The target is a Rieske domain-containing protein from an Acidiferrobacteraceae bacterium: MTTELIHIANTTDIEPSGMFRAIINGHAYLVAHIDNEYYCTDDLCTHEDSSLYLGSLHGDCVSCTLHGSRFNLKTGEPLDEPAIEALKTYQVTQDGDKLLINPKPT

The starting binder is an antibody Fv: VH: EVQLQESGPGLVKPSQSLSLTCTVTGYSITDFYHWNWLRQLPGNKLEWMGYIDFKGNTYYNPSLKRRISITRDTSKNQFFLQLNSVTTEDTATYYCARYRPSNGQLDYYWGQGTSVTVSS VL: DIQMTQTTSSLSASLGDRVTISCRASQDIVKELNWYQQKPDGTVKLLIYYASKLQSGVPSRFSGSGSGTDYSLTISNLDQDDIATYFCQQDTVNGTTFGGGTKLEIK

The heavy chain faces the target around Asn10 to Glu15 and at Asp97, while the light chain covers His7 to Ala9, Arg21, Ile23, Gly26 and Leu54. Antibody residues are marked heavy or light and numbered sequentially along each chain; unmarked residues are the target's. All structures and outcomes here are computed, not measured. Each mutant is compared with the template, the best design so far.

Light Tyr50 lies against Arg21, Ser51 and Leu54, and light Gln90 grazes Ile23. What happens with light Y50D/Q90E?

Result: Predicted binding is weaker, and no reliable pose emerges. Aspartate might seem to suit Arg21, but losing the ring probably costs packing, and the second new charge may contribute.

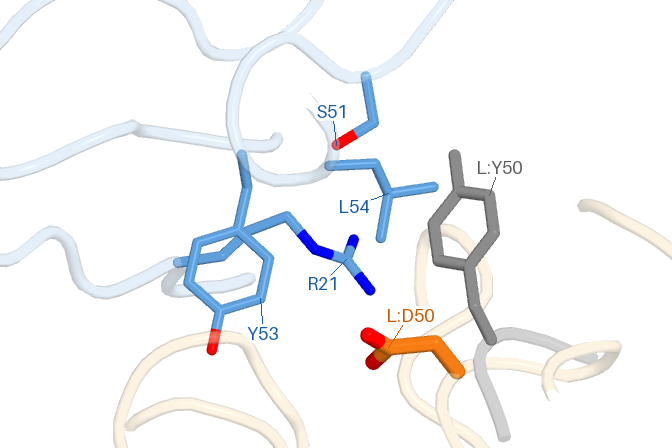
Light Y50D overlaid on the template's pose near Arg21 and Leu54, with old side chains gray, new ones orange and target residues blue. These views use one predicted model apiece and draw its polar contacts as dashes; the discussion ignores those that don't recur across predictions.

Heavy Tyr59 hydrogen-bonds to Asn10, heavy Pro101 rests on Asp13, and heavy Asn103 bonds to Glu15 and Tyr53. How does heavy Y59V/P101L/N103P fare?

Result: The calculation disfavors it and cannot place it confidently. Moving a proline may reshape CDR-H3, while valine cannot donate tyrosine's hydrogen bond.

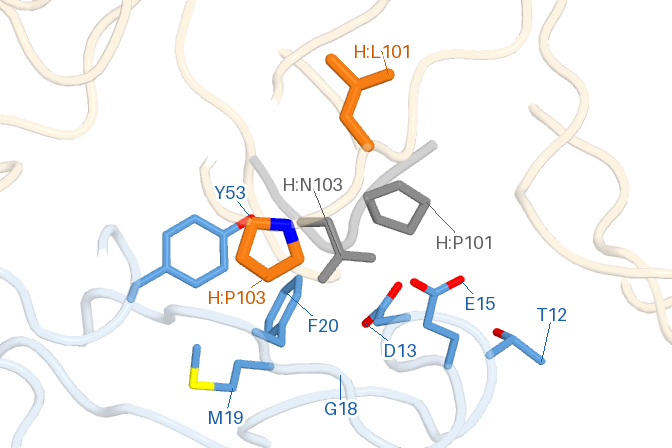
Heavy N103P and P101L near Asp13, Glu15 and Tyr53.

Heavy Phe32 touches Glu15, heavy Leu106 has no lasting target contact, and light Tyr50 covers Arg21, Ser51 and Leu54. What about heavy F32W/L106I with light Y50F?

Result: Predicted binding is stronger, and this becomes the template. Heavy Trp32 spans Ile14, Glu15 and Pro16, light Phe50 keeps the same partners, and heavy Ile106 stays off the target. The broader indole plausibly helps, though its effect is not isolated.

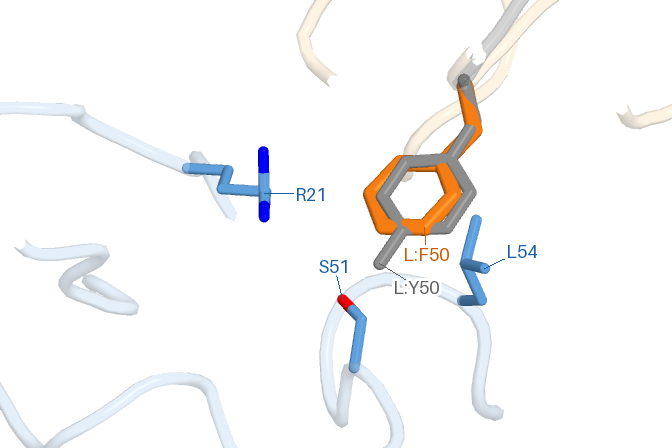
Light Y50F beside Arg21, Ser51 and Leu54.

Heavy Phe54 packs against Thr12, and heavy Arg100 forms a salt bridge with Glu15. What does heavy F54H/R100K do?

Result: The calculation favors it, so both mutations are kept. Lysine preserves the salt bridge, while histidine only brushes Thr12. Heavy Trp32, His34 and Tyr51 gain contacts with Thr12, but heavy His34 loses its bond to Asp13 and heavy Lys55 leaves Thr12 and Asp97. This resettling may explain the gain.

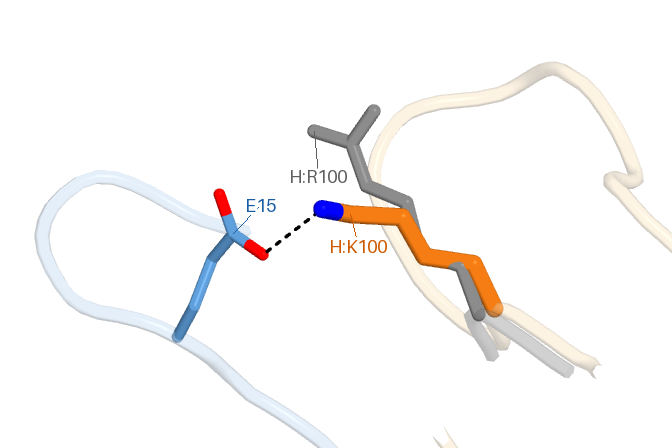
Heavy R100K beside Glu15.

Heavy Asp53 hydrogen-bonds to Thr12, heavy Asn103 now bonds to the Met19 backbone, and light Val93 sits on His7 to Ala9. How does heavy D53N/N103V with light V93W compare?

Result: Predicted binding is weaker. Light Trp93 adds backbone hydrogen bonds and reaches Asn10, Phe20 and Ala22, and heavy Asn53 still bonds to Thr12. However, heavy Val103 trades Met19 for Tyr53, and heavy His34 loses Thr12 and Asp13. Gains in one place may have displaced anchors elsewhere.

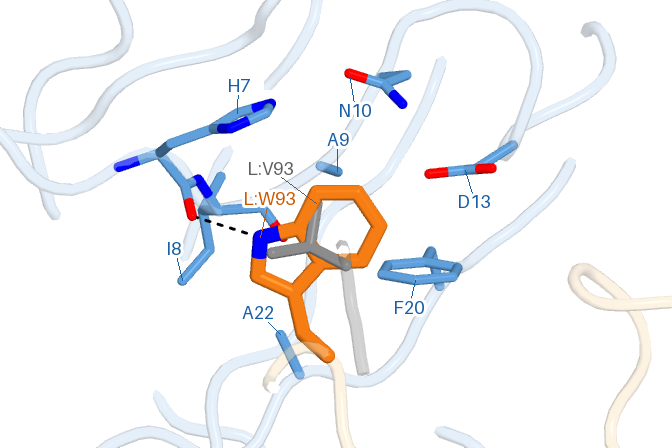
Light V93W near His7, Ile8, Ala9 and Phe20.

Heavy Trp32 bonds to the Thr12 backbone and covers Ile14 to Pro16, while light Phe50 meets Arg21, Ser51 and Leu54. What if heavy W32F and light F50Y restore the original residues?

Result: The pair is disfavored by the calculation. Light Tyr50 keeps the same partners, but heavy Phe32 loses Pro16 and, lacking an indole NH, the hydrogen bond. That makes the tryptophan's removal the likelier cause.

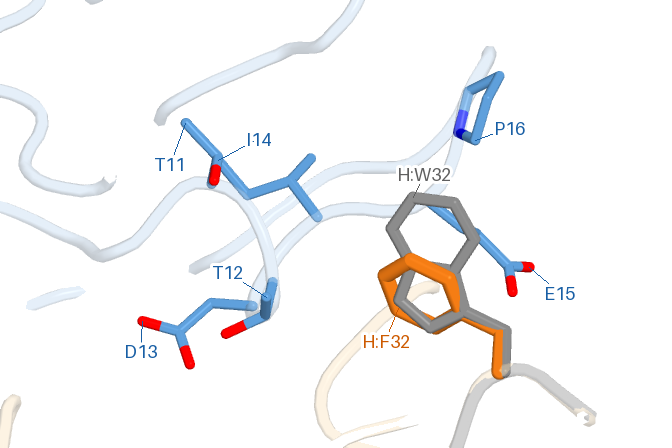
Heavy W32F along Thr12 to Pro16.

Heavy Tyr51 touches Thr12, heavy Ser102 skims Asp13, Glu15, Met19 and Tyr53, and heavy Asn103 holds the Met19 backbone. What follows from heavy Y51R/S102I/N103E?

Result: Predicted binding is far weaker, with no dependable pose. Isoleucine may crowd serine's niche, and glutamate may be repelled by Asp13 and Glu15.

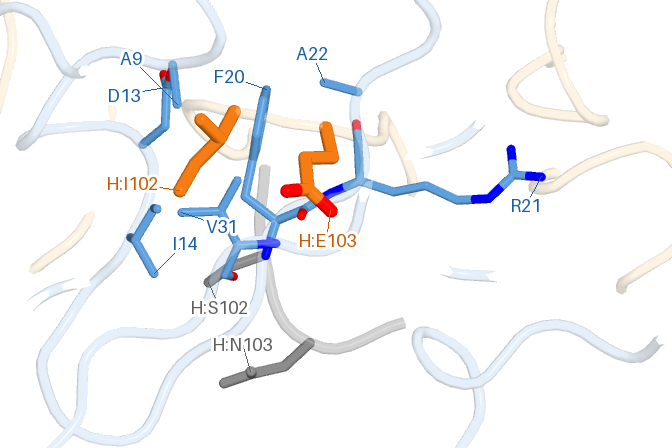
Heavy N103E and S102I overlaid on the template's pose near Asp13, Phe20 and Arg21.

Heavy Trp32 covers Thr12 and Ile14 to Pro16, light Asp28 touches Gly26, and light Val93 meets His7 to Ala9. How about heavy W32A with light D28E/V93N?

Result: The calculation strongly disfavors it and leaves its position uncertain. Removing the indole and making the valine polar probably sacrifices packing at separate patches.

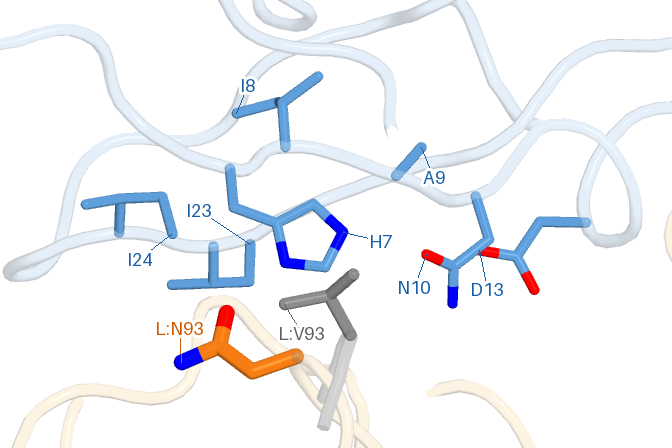
Light V93N overlaid on the template's pose near His7, Ile8 and Ala9.

Heavy Ser102 contacts the target only lightly, and light Val30 packs on Ile23 and Gly26 while its backbone bonds to Arg21. What comes of heavy S102A with light V30Y?

Result: Predicted binding is much weaker, and no convincing complex forms. Tyrosine may be too large for valine's place, though the lost serine hydroxyl could also matter.

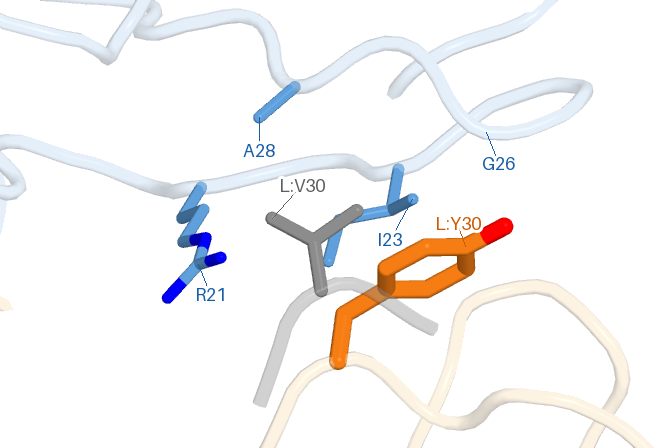
Light V30Y near Arg21, Ile23, Gly26 and Ala28.

Heavy Tyr59 now rests on Asn10 and Thr12, with heavy Ser102 still skimming Asp13 and its neighbors. What does heavy Y59F/S102P bring?

Result: It is strongly disfavored by the calculation. Heavy Phe59 only grazes Asn10, and heavy Pro102 makes no stable contact. Both lack a hydroxyl, and proline may also distort the loop.

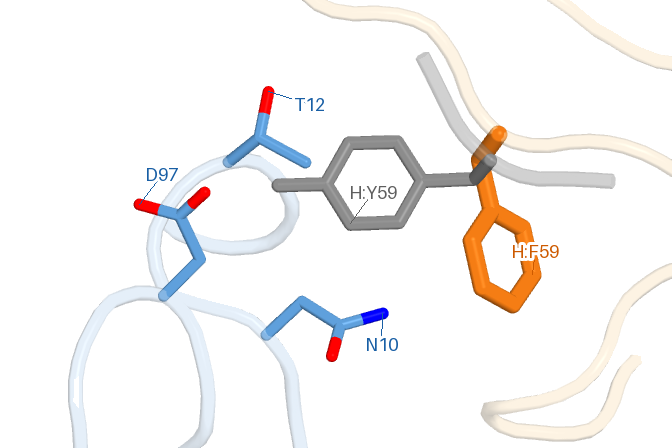
Heavy Y59F near Asn10, Thr12 and Asp97.

Light Asp28 lies against Gly26, and light Lys53 hardly reaches Leu54. How does light D28N/K53I perform?

Result: Predicted binding is stronger, making this the template. Light Asn28 keeps Gly26, and light Ile53 packs against Leu54. A branched hydrocarbon suits leucine, and shedding a negative charge may also help against this acidic target.

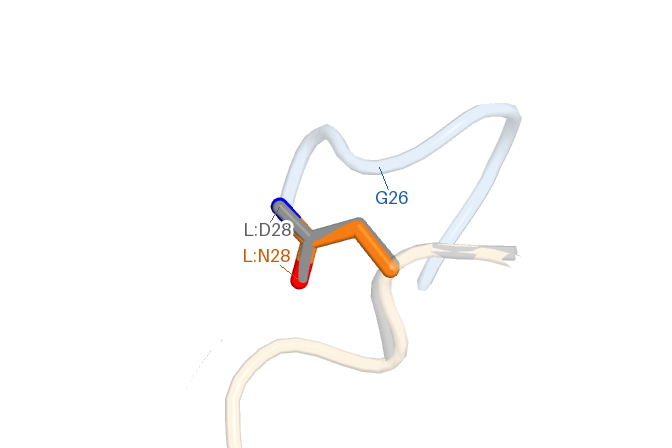
Light D28N beside Gly26.

Heavy His34 bonds to Thr12 and touches Asp13, the heavy Gly104 backbone bonds to Tyr53, and light Phe50 covers Arg21, Ser51 and Leu54. What happens with heavy H34F/G104P and light F50Y?

Result: The calculation disfavors it by a wide margin and finds no trustworthy pose. Phenylalanine lacks histidine's hydrogen-bonding nitrogens, and proline restricts the backbone; either could be responsible.

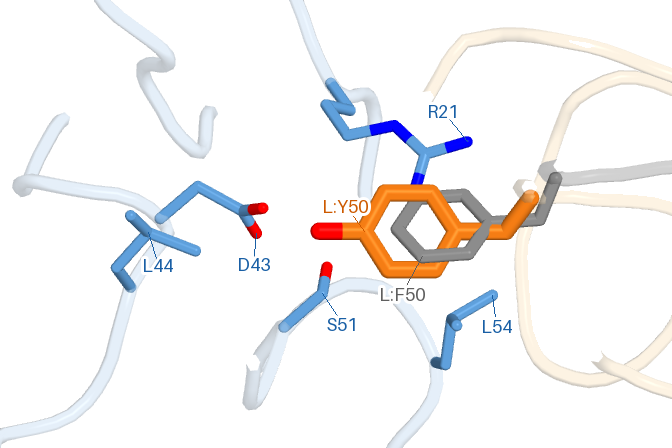
Light F50Y near Arg21, Ser51 and Leu54.

Heavy Trp32 and Tyr59 both contact Thr12, and light Ile29 just reaches Arg21 and Ile23. What about heavy W32F/Y59F with light I29R?

Result: Predicted binding is far weaker, and the placement is unreliable. Both heavy mutations remove hydrogen-bond donors, and the new arginine may repel Arg21 or disturb CDR-L1.

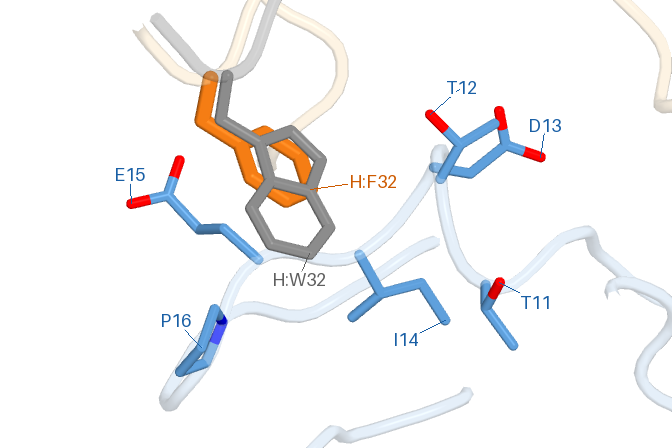
Heavy W32F beside Thr12, Ile14, Glu15 and Pro16.

Heavy Ser102 brushes Asp13 to Glu15, light Phe50 lies on Arg21 and Leu54, and light Val93 covers His7 to Ala9. How does heavy S102W with light F50W/V93K fare?

Result: The calculation strongly disfavors it, giving no secure pose. The tryptophans may overfill their sites, while lysine puts charge where valine packed.

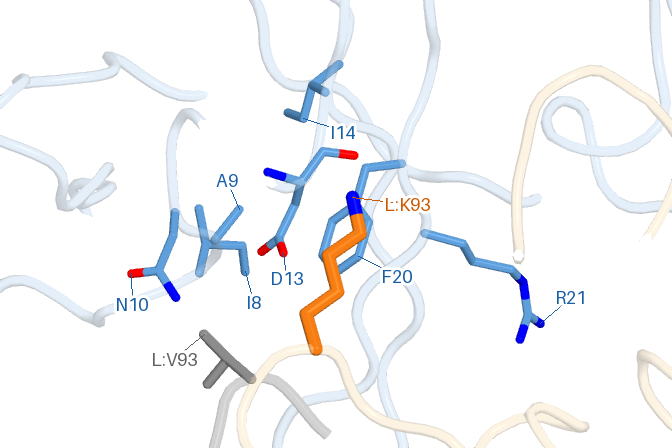
Light V93K overlaid on the template's pose near Ile8, Ala9 and Asp13.

Heavy Asp53 bonds to Thr12, heavy Asn103 bonds to Glu15 and Met19, and light Glu32 forms a salt bridge with Arg21. What does heavy D53T/N103K with light E32D do?

Result: Predicted binding is stronger, and all three are kept. Heavy Lys103 retains the Met19 backbone bond, stretches along Met19 and Tyr53 to Gly55, and bonds to the Leu54 backbone. Heavy Thr53 packs on Thr12 without a hydrogen bond, and light Asp32 touches Ile23 but loses the salt bridge. Heavy His34 regains its Asp13 bond, and heavy His54 replaces heavy Tyr51 and Tyr59 against Thr12. Lysine's reach may outweigh the losses.

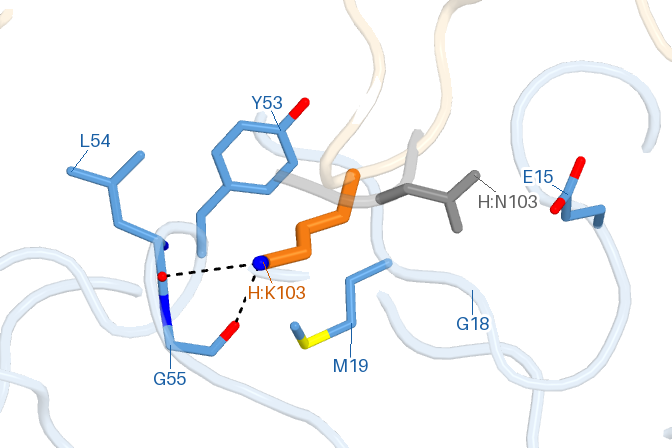
Heavy N103K near Met19, Tyr53, Leu54 and Gly55.

This mutant is the best overall, with a confidently modelled interface and predicted binding far stronger than the start: VH: EVQLQESGPGLVKPSQSLSLTCTVTGYSITDWYHWNWLRQLPGNKLEWMGYITHKGNTYYNPSLKRRISITRDTSKNQFFLQLNSVTTEDTATYYCARYKPSKGQIDYYWGQGTSVTVSS VL: DIQMTQTTSSLSASLGDRVTISCRASQNIVKDLNWYQQKPDGTVKLLIYFASILQSGVPSRFSGSGSGTDYSLTISNLDQDDIATYFCQQDTVNGTTFGGGTKLEIK

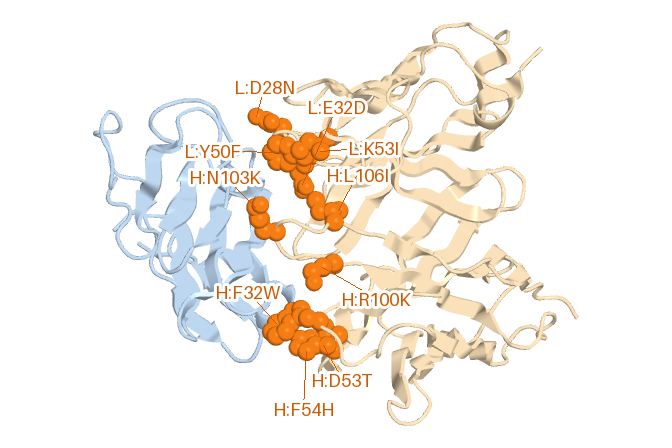
The final complex, with the target pale blue, the binder pale orange and changed side chains as orange spheres.

Although the mutations were always tested in groups, the predictions favor a consistent pattern. Thr12 to Pro16 suits a broad, hydrogen-bonding tryptophan at heavy 32, histidine at heavy 34 and a positive charge at heavy 100 for Glu15. Heavy Asn57 and Tyr59 supply hydrogen bonds to Asp97, and a long lysine at heavy 103 follows Met19 and Tyr53 to Gly55. The light chain is best served by nonpolar packing: valines at 30 and 93 for Ile23 and His7 to Ala9, and phenylalanine at 50 and isoleucine at 53 around Leu54.

The predictions argue against combinations that shrink heavy Trp32, replace heavy Ser102 or Tyr59, introduce prolines into CDR-H3, enlarge either light-chain valine, or put charge at light 50 or 93.